Mutating a helical minibinder against an Anaerolineae DNA polymerase

The target, a DNA polymerase from an Anaerolineae bacterium, or possibly one domain of it: MSTALELGRTGWQSYLEAAKALPDLPPIAPEDEIVRDDLVRRAREFASMLKERFDVDRVILFGSLVHSAWFTPDSDVDLAVEGLSGSDYWLAWRLMEDAFPGRSVDLVDLAEVSDSLRVTIETHGERL

The starting 91-residue minibinder: DEEEAEELLEEFRELAIELYEAFKEALKDGEPEPAAAIIIFLKRLKKEVRKKMDEVDPDDEEIIDRFDKLAKFVMLLKFEARGELAQFLSQ

Computed backbone of the complex, before any changes:
Amino acid sequence: MSTALELGRTGWQSYLEAAKALPDLPPIAPEDEIVRDDLVRRAREFASMLKERFDVDRVILFGSLVHSAWFTPDSDVDLAVEGLSGSDYWLAWRLMEDAFPGRSVDLVDLAEVSDSLRVTIETHGERL
Amino acid sequence: DEEEAEELLEEFRELAIELYEAFKEALKDGEPEPAAAIIIFLKRLKKEVRKKMDEVDPDDEEIIDRFDKLAKFVMLLKFEARGELAQFLSQ
């Protein structure tokens, strides 16, 4: 599968047509639970570092890592943070990439998200 | 090259907006599976933005800042789309 940029505008429209035939979600394999548990443990360790280094108020793990039924080996690590701003935010995101090499990571500032995303994160996330 | 980086930034931004518009259209048409696939593309687009940023001259601070902000923009579009899909499925 090519990257989104390599597909271009015409390419992703063809992919959308193919996506309509995607199968039902596969069951979670036991080895995927081991990978998920390791990522959650590492996310807690990273959250502790953020609290110590940047004095952040809250770190919330959300997304597919907290919902094992939706977890895949490619799942992002998604953290929401409160009390991290300016250049510290960009540095923290870089540090997060280094803590999870070869994996896409998201760092969301709770102060900057829509009300609906904030509610989703606070209702379904796991405070670290 | 500064000119090449600016063209790439514009391409990424335009694609992100097009993907998000296609996502909205898929939900309007009642097609949650294509909508979910578009969220996967937004995830990959963010990853590509971050990857290309590694190729930028570290002394080009303004260009790096623009890549950072673009990656954040794509990330937020992805999460907005995820929230909208979840709401659609809950109805």

The binder's first helix and part of its second lay against the target's N-terminal helix, around Trp12 and Leu16. Its second and third helices also met an acidic patch (target Asp76, Asp78 and Asp106) and an aromatic cluster (target Tyr89, Trp90 and Trp93). All structures and outcomes here were computed, and none was measured experimentally. Mutated positions always belong to the binder, and each variant was compared with the parent sequence, the best design up to that point.

1. Lys46→Ser with Ala71→Met scored far below the parent sequence. In helix 2, Lys46 had hydrogen-bonded to target Ser104 and the Val105 backbone and formed a salt bridge with Asp106, while Ala71 in helix 3 had only grazed target Trp93. The variant could not be placed reliably, and neither mutation can be blamed individually.

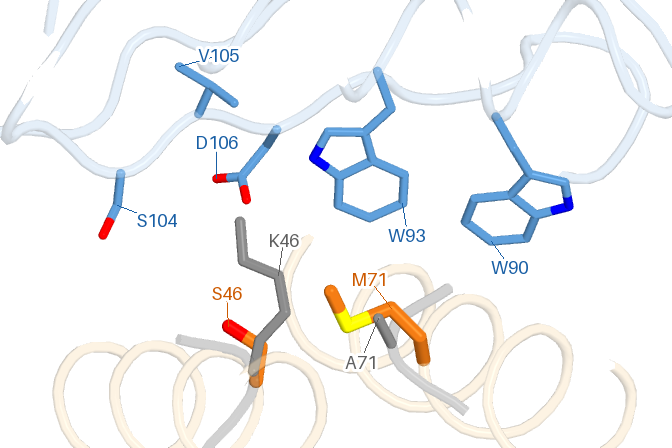
Lys46→Ser and Ala71→Met near target Trp93, Ser104 and Asp106, with old side chains gray, new ones orange and target residues blue. Throughout, dashed lines are the polar contacts of just the one model drawn; the text follows the consensus of the predictions, so the two can differ.

2. Asp68→Glu was predicted to be severely damaging. The helix 3 aspartate had rested on target Trp90 and paired with Arg94. Glutamate keeps the charge and adds just one methylene, yet no dependable binding mode emerged, a result the contacts do not explain.

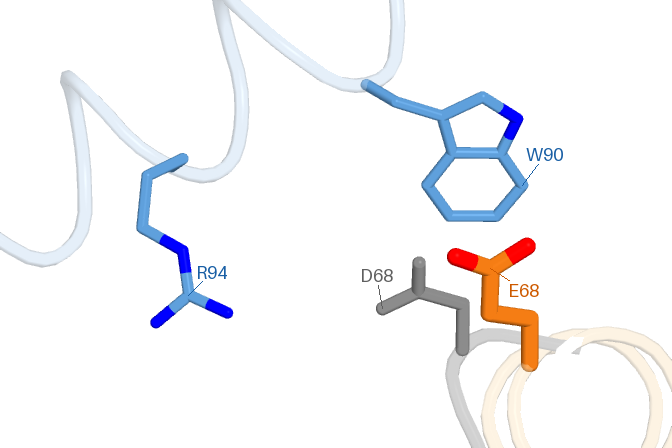
Asp68→Glu beside target Trp90 and Arg94.

3. With Glu31→Gln and Lys46→Ser, the modelled interface deteriorated sharply, leaving the binder's position uncertain. Glutamine removed the loop charge that had paired with target Lys20, and serine removed the one facing target Asp106. Either loss could have contributed.

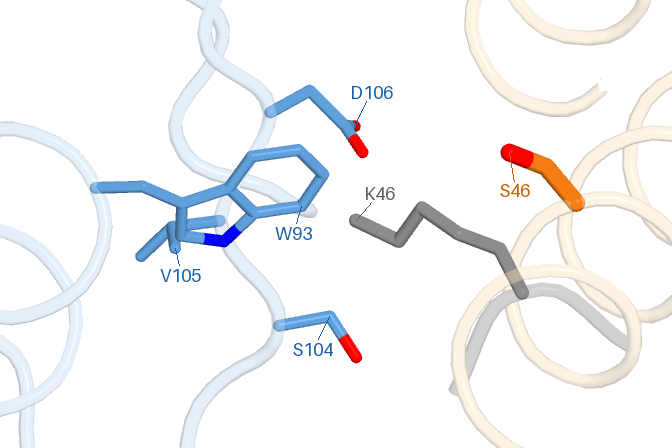
Lys46→Ser near target Ser104, Val105 and Asp106.

4. Glu80→Ser was predicted to be harmful. The helix 3 glutamate had hydrogen-bonded to target Ser114, whereas serine, probably too short to reach, found no stable partner. New packing of binder Leu85 and Leu89 against target Trp70 did not compensate.

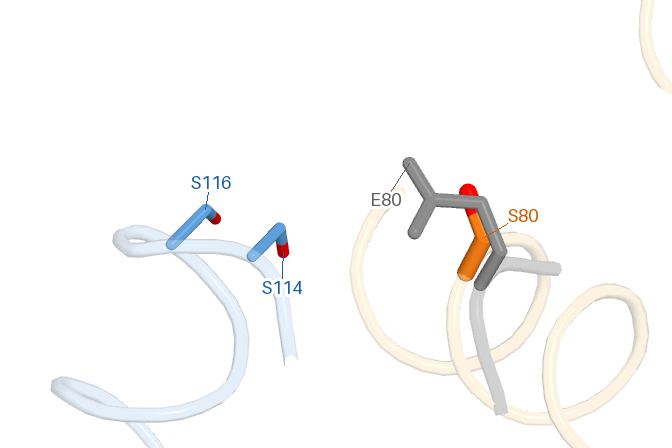
Glu80→Ser alongside target Ser114 and Ser116.

5. Ala22→Leu with Asp68→Trp was predicted to be tolerated, scoring about level with the parent sequence, which was kept. In helix 1, leucine touched target Trp12 as alanine had. Trp68 gave up the salt bridge but lay against target Trp90, Trp93 and Arg94, so broader packing may have offset the lost charge pair.

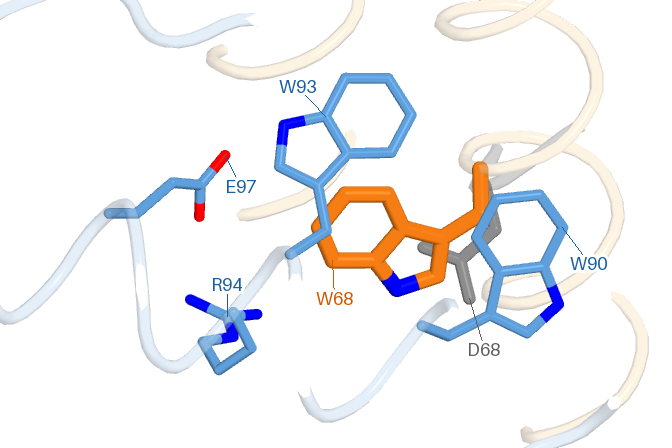
Asp68→Trp among target Trp90, Trp93, Arg94 and Glu97.

6. Arg44→Leu with Ile64→Leu scored below the parent sequence. Arg44 in helix 2 had brushed target Met1 and Ser2, and its replacement only skimmed Ala4. In helix 3, position 64 lost a faint contact with target Arg94. Such marginal contacts offer little explanation for the decline.

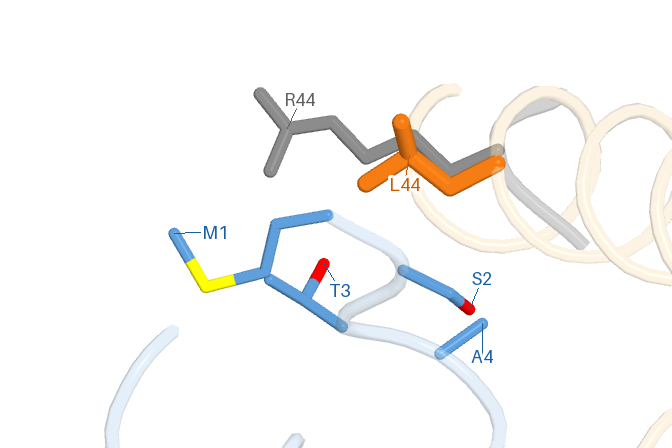
Arg44→Leu near target Met1, Ser2, Thr3 and Ala4.

7. Lys46→Arg was predicted to be very harmful, and no convincing complex formed in the model. The charge was preserved, so perhaps the broad, flat guanidinium group fitted poorly where lysine's compact amine had met target Ser104, Val105 and Asp106.

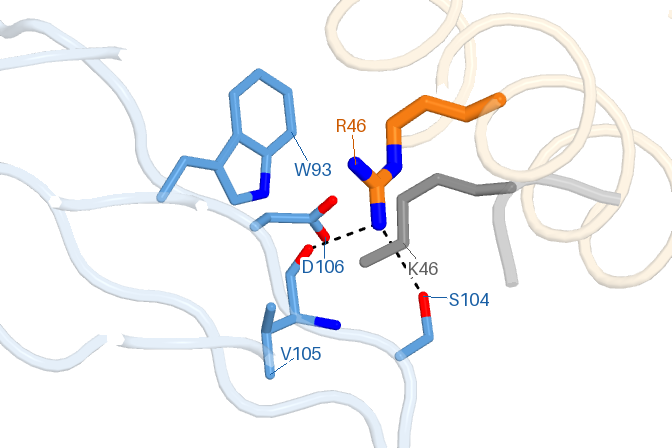
Lys46→Arg beside target Ser104, Val105 and Asp106.

8. The variant carrying Arg50→Tyr and Met75→Val fell far below the parent sequence and had no trustworthy placement. Arg50 in helix 2 had paired with target Glu97, despite lying near the like-charged Arg94. Met75 in helix 3 had nestled against target Trp93, Asp106, Leu107 and Val108, a surface that short, branched valine may fill poorly.

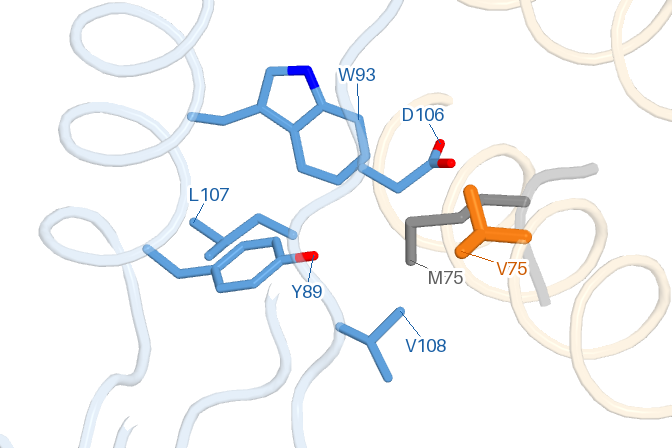
Met75→Val facing target Trp93, Asp106, Leu107 and Val108.

9. Arg50→Tyr with Met75→Trp was predicted to be highly damaging, again without a reliable complex. Tryptophan might crowd the space that flexible methionine had occupied. However, both replacements of Met75 came with Tyr50, so losing the salt bridge to target Glu97 could equally account for both results.

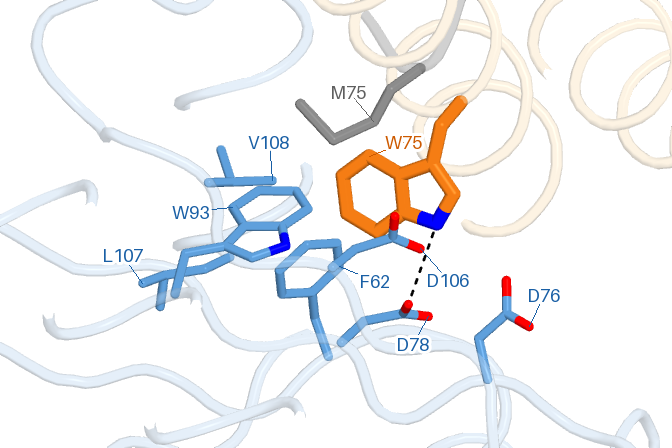
Met75→Trp among target Trp93, Asp106, Leu107 and Val108.

10. With Pro34→Phe and Phe79→His, the modelled interface improved, and this variant became the parent sequence. Early in helix 2, Pro34 had touched target Lys20, whereas phenylalanine reached the hydrophobic Leu16. In helix 3, His79 kept the old ring's packing against target Phe62, Asp78, Asp106 and Val108 and added a hydrogen bond to Asp106. It lost contact with target Leu117, which binder Glu80 now touched. A polar ring plausibly suits this partly acidic pocket, though either mutation could have supplied the gain.

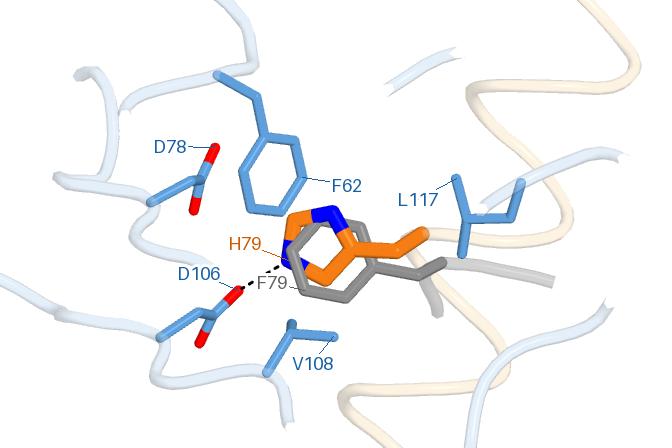
Phe79→His amid target Phe62, Asp78, Asp106, Val108 and Leu117.

11. Leu19→Lys with Lys72→Glu scored far below the new parent sequence, and its docking was unresolved. Leu19 in helix 1 had no persistent target contact in that parent. Lys72 in helix 3 had lain against target Tyr89, Trp90 and Trp93 and paired with Glu112. Aromatic faces and a carboxylate both favor a cation, making the charge reversal a plausible, though unisolated, cause.

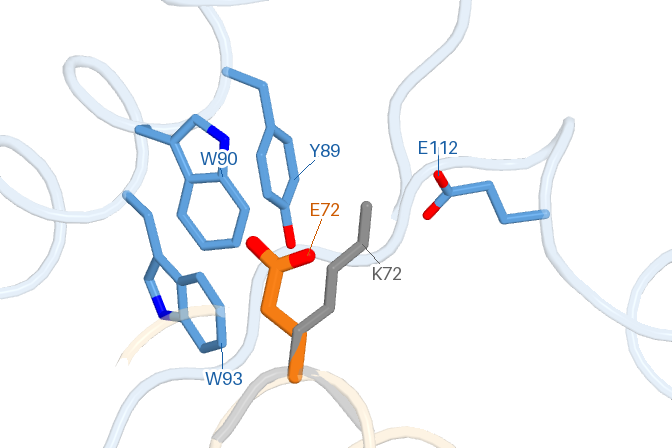
Lys72→Glu near target Tyr89, Trp90, Trp93 and Glu112, with the variant overlaid on the earlier design's pose.

12. Phe41→Leu with Arg82→Tyr was predicted to be damaging. In helix 2, leucine retained phenylalanine's contacts with target Trp12 and Tyr15. In helix 3, tyrosine lost the arginine's salt bridge to target Asp78 and gained nothing lasting. That was the more visible loss, although the smaller side chain at 41 may also have mattered.

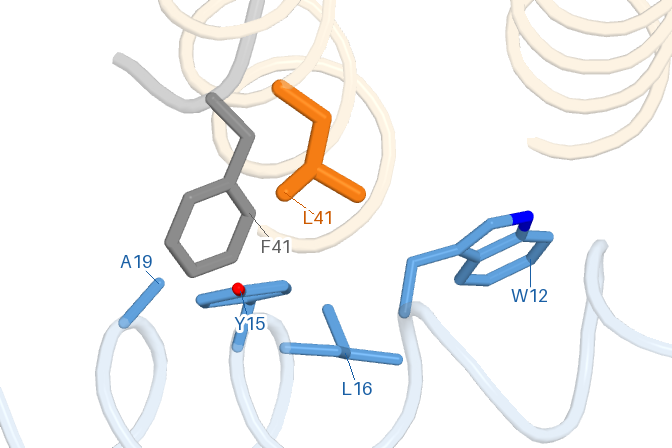
Phe41→Leu beside target Trp12, Tyr15, Leu16 and Ala19.

13. Leu19→Met with Glu33→Lys was predicted to be advantageous, and both mutations were carried forward. Neither old residue had held a regular target contact. Met19 now leaned on target Trp12, and Lys33 in helix 2 formed a salt bridge with target Asp24. Along helix 1, binder Glu11 gained contacts with target Leu5 and Arg9, and binder Leu15 with Gly8. Methionine's reach and the complementary charge may both have helped.

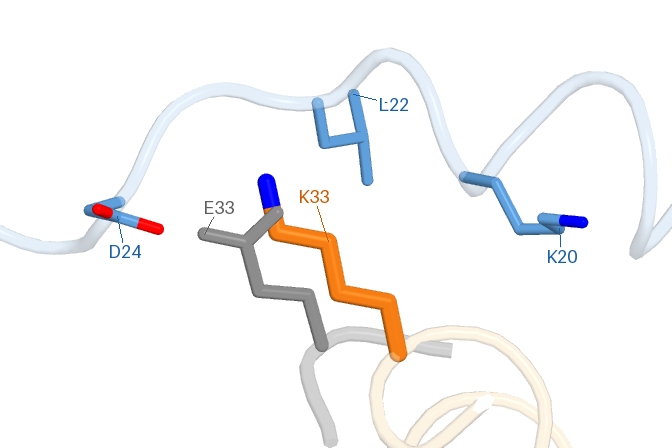
Glu33→Lys near target Lys20, Leu22 and Asp24.

14. Gly83→Asn was predicted to be helpful and joined the parent sequence. Glycine had made no sustained contact from helix 3, whereas asparagine hydrogen-bonded to target Ser116 and Thr120 and rested against Leu117 and Thr120. Binder Gln87 also bonded to Ser116, while binder Glu48 lost contact with target Ala4. An amide can both donate and accept hydrogen bonds, which probably suited these hydroxyl partners.

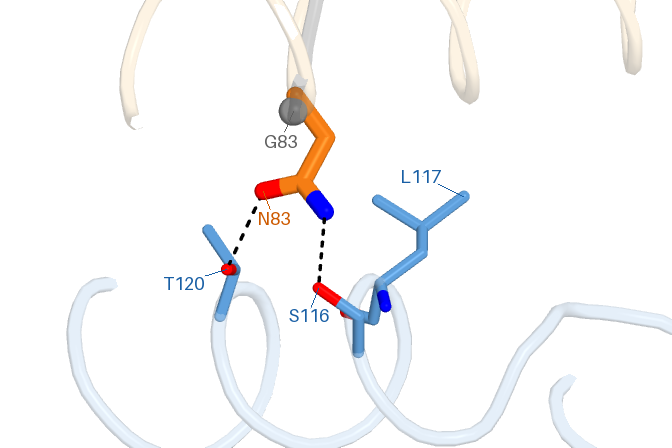
Gly83→Asn facing target Ser116, Leu117 and Thr120.

15. The modelled interface deteriorated greatly with Arg50→His and Asp68→Val. His50 touched target Trp93 and hydrogen-bonded to Glu97 in place of the salt bridge. Val68 still met target Trp90 but no longer paired with Arg94. Binder Met53 and Ala71 gained contacts with the target tryptophans, while binder Lys69 lost Trp90 and Lys72 lost both. Removing both salt bridges may have unsettled this patch, with valine too small to compensate as tryptophan perhaps had.

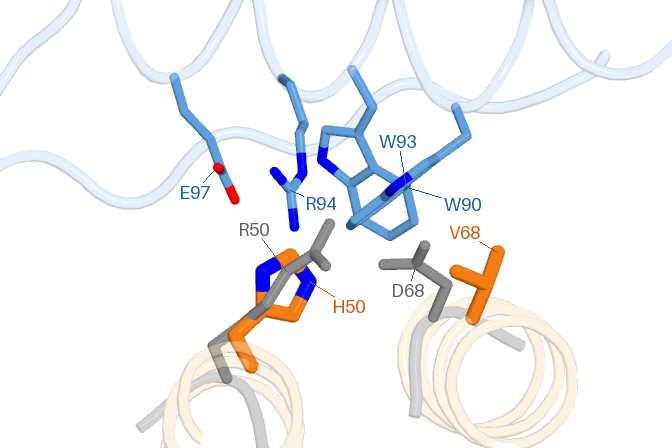
Arg50→His and Asp68→Val around target Trp90, Trp93, Arg94 and Glu97.

16. Lys43→Asp with Lys46→Asp was predicted to be essentially harmless, and the parent sequence was retained. These helix 2 lysines had formed salt bridges with target Asp76 and Asp106, respectively, plus nearby hydrogen bonds. The aspartates instead faced like charges, and binder Arg50 also lost its pairing with target Glu97. Binder Lys47 picked up Asp76, but the contacts do not really explain the tolerance. In this later background, at least, Lys46 was dispensable.

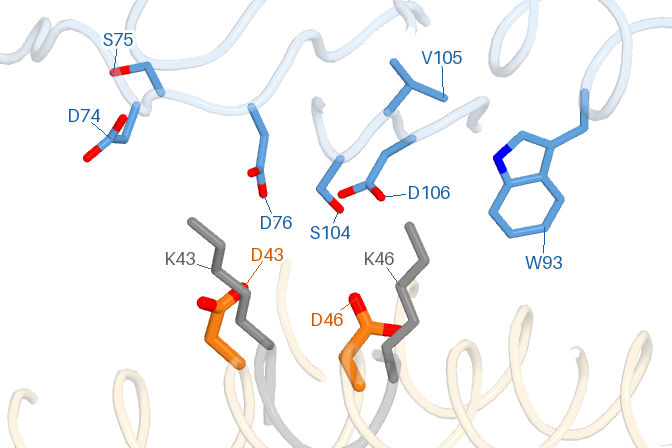
Lys43→Asp and Lys46→Asp near target Asp74, Asp76, Ser104 and Asp106.

The best design overall came from variant 14 and carried Leu19→Met, Glu33→Lys, Pro34→Phe, Phe79→His and Gly83→Asn. It scored far above the start, with a confidently predicted interface, although the salt bridge from Lys33 to target Asp24 did not persist in its model.

Its sequence: DEEEAEELLEEFRELAIEMYEAFKEALKDGEPKFAAAIIIFLKRLKKEVRKKMDEVDPDDEEIIDRFDKLAKFVMLLKHEARNELAQFLSQ

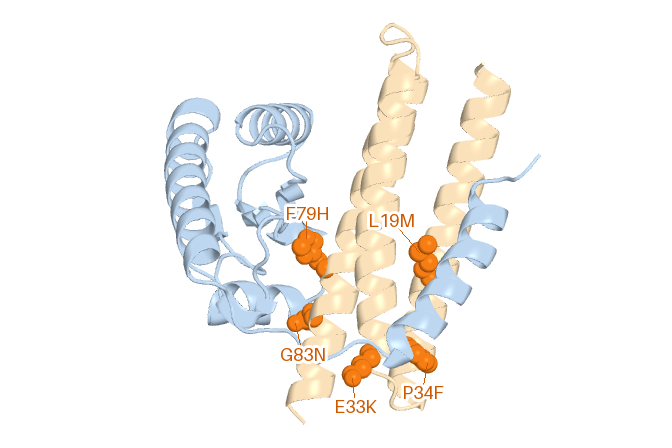
The final complex, with the target pale blue, the binder pale orange and side chains that differ from the start as orange spheres.

For this target, the predictions favor hydrophobic binder residues, such as Met19, Phe34, Ile38 and Phe41, over target Trp12 and Leu16. In helix 3, the clearest single-mutation evidence supports Asn83 against target Ser116 and Thr120, and a long polar side chain, Glu80, reaching target Ser114. Paired mutations suggest a polar ring at 79 near target Asp106, flexible Met75 against target Trp93 and Val108, and positive charges at 50, 72 and 82 facing target Glu97, Glu112 and Asp78.

The predictions disfavor shortening Glu80, reversing the charge at 72, or replacing Arg50 and Asp68 together with neutral residues. Even Asp68→Glu and Lys46→Arg fared very badly, while more drastic changes at those positions were tolerated in combination, so preserving charge alone was no safeguard.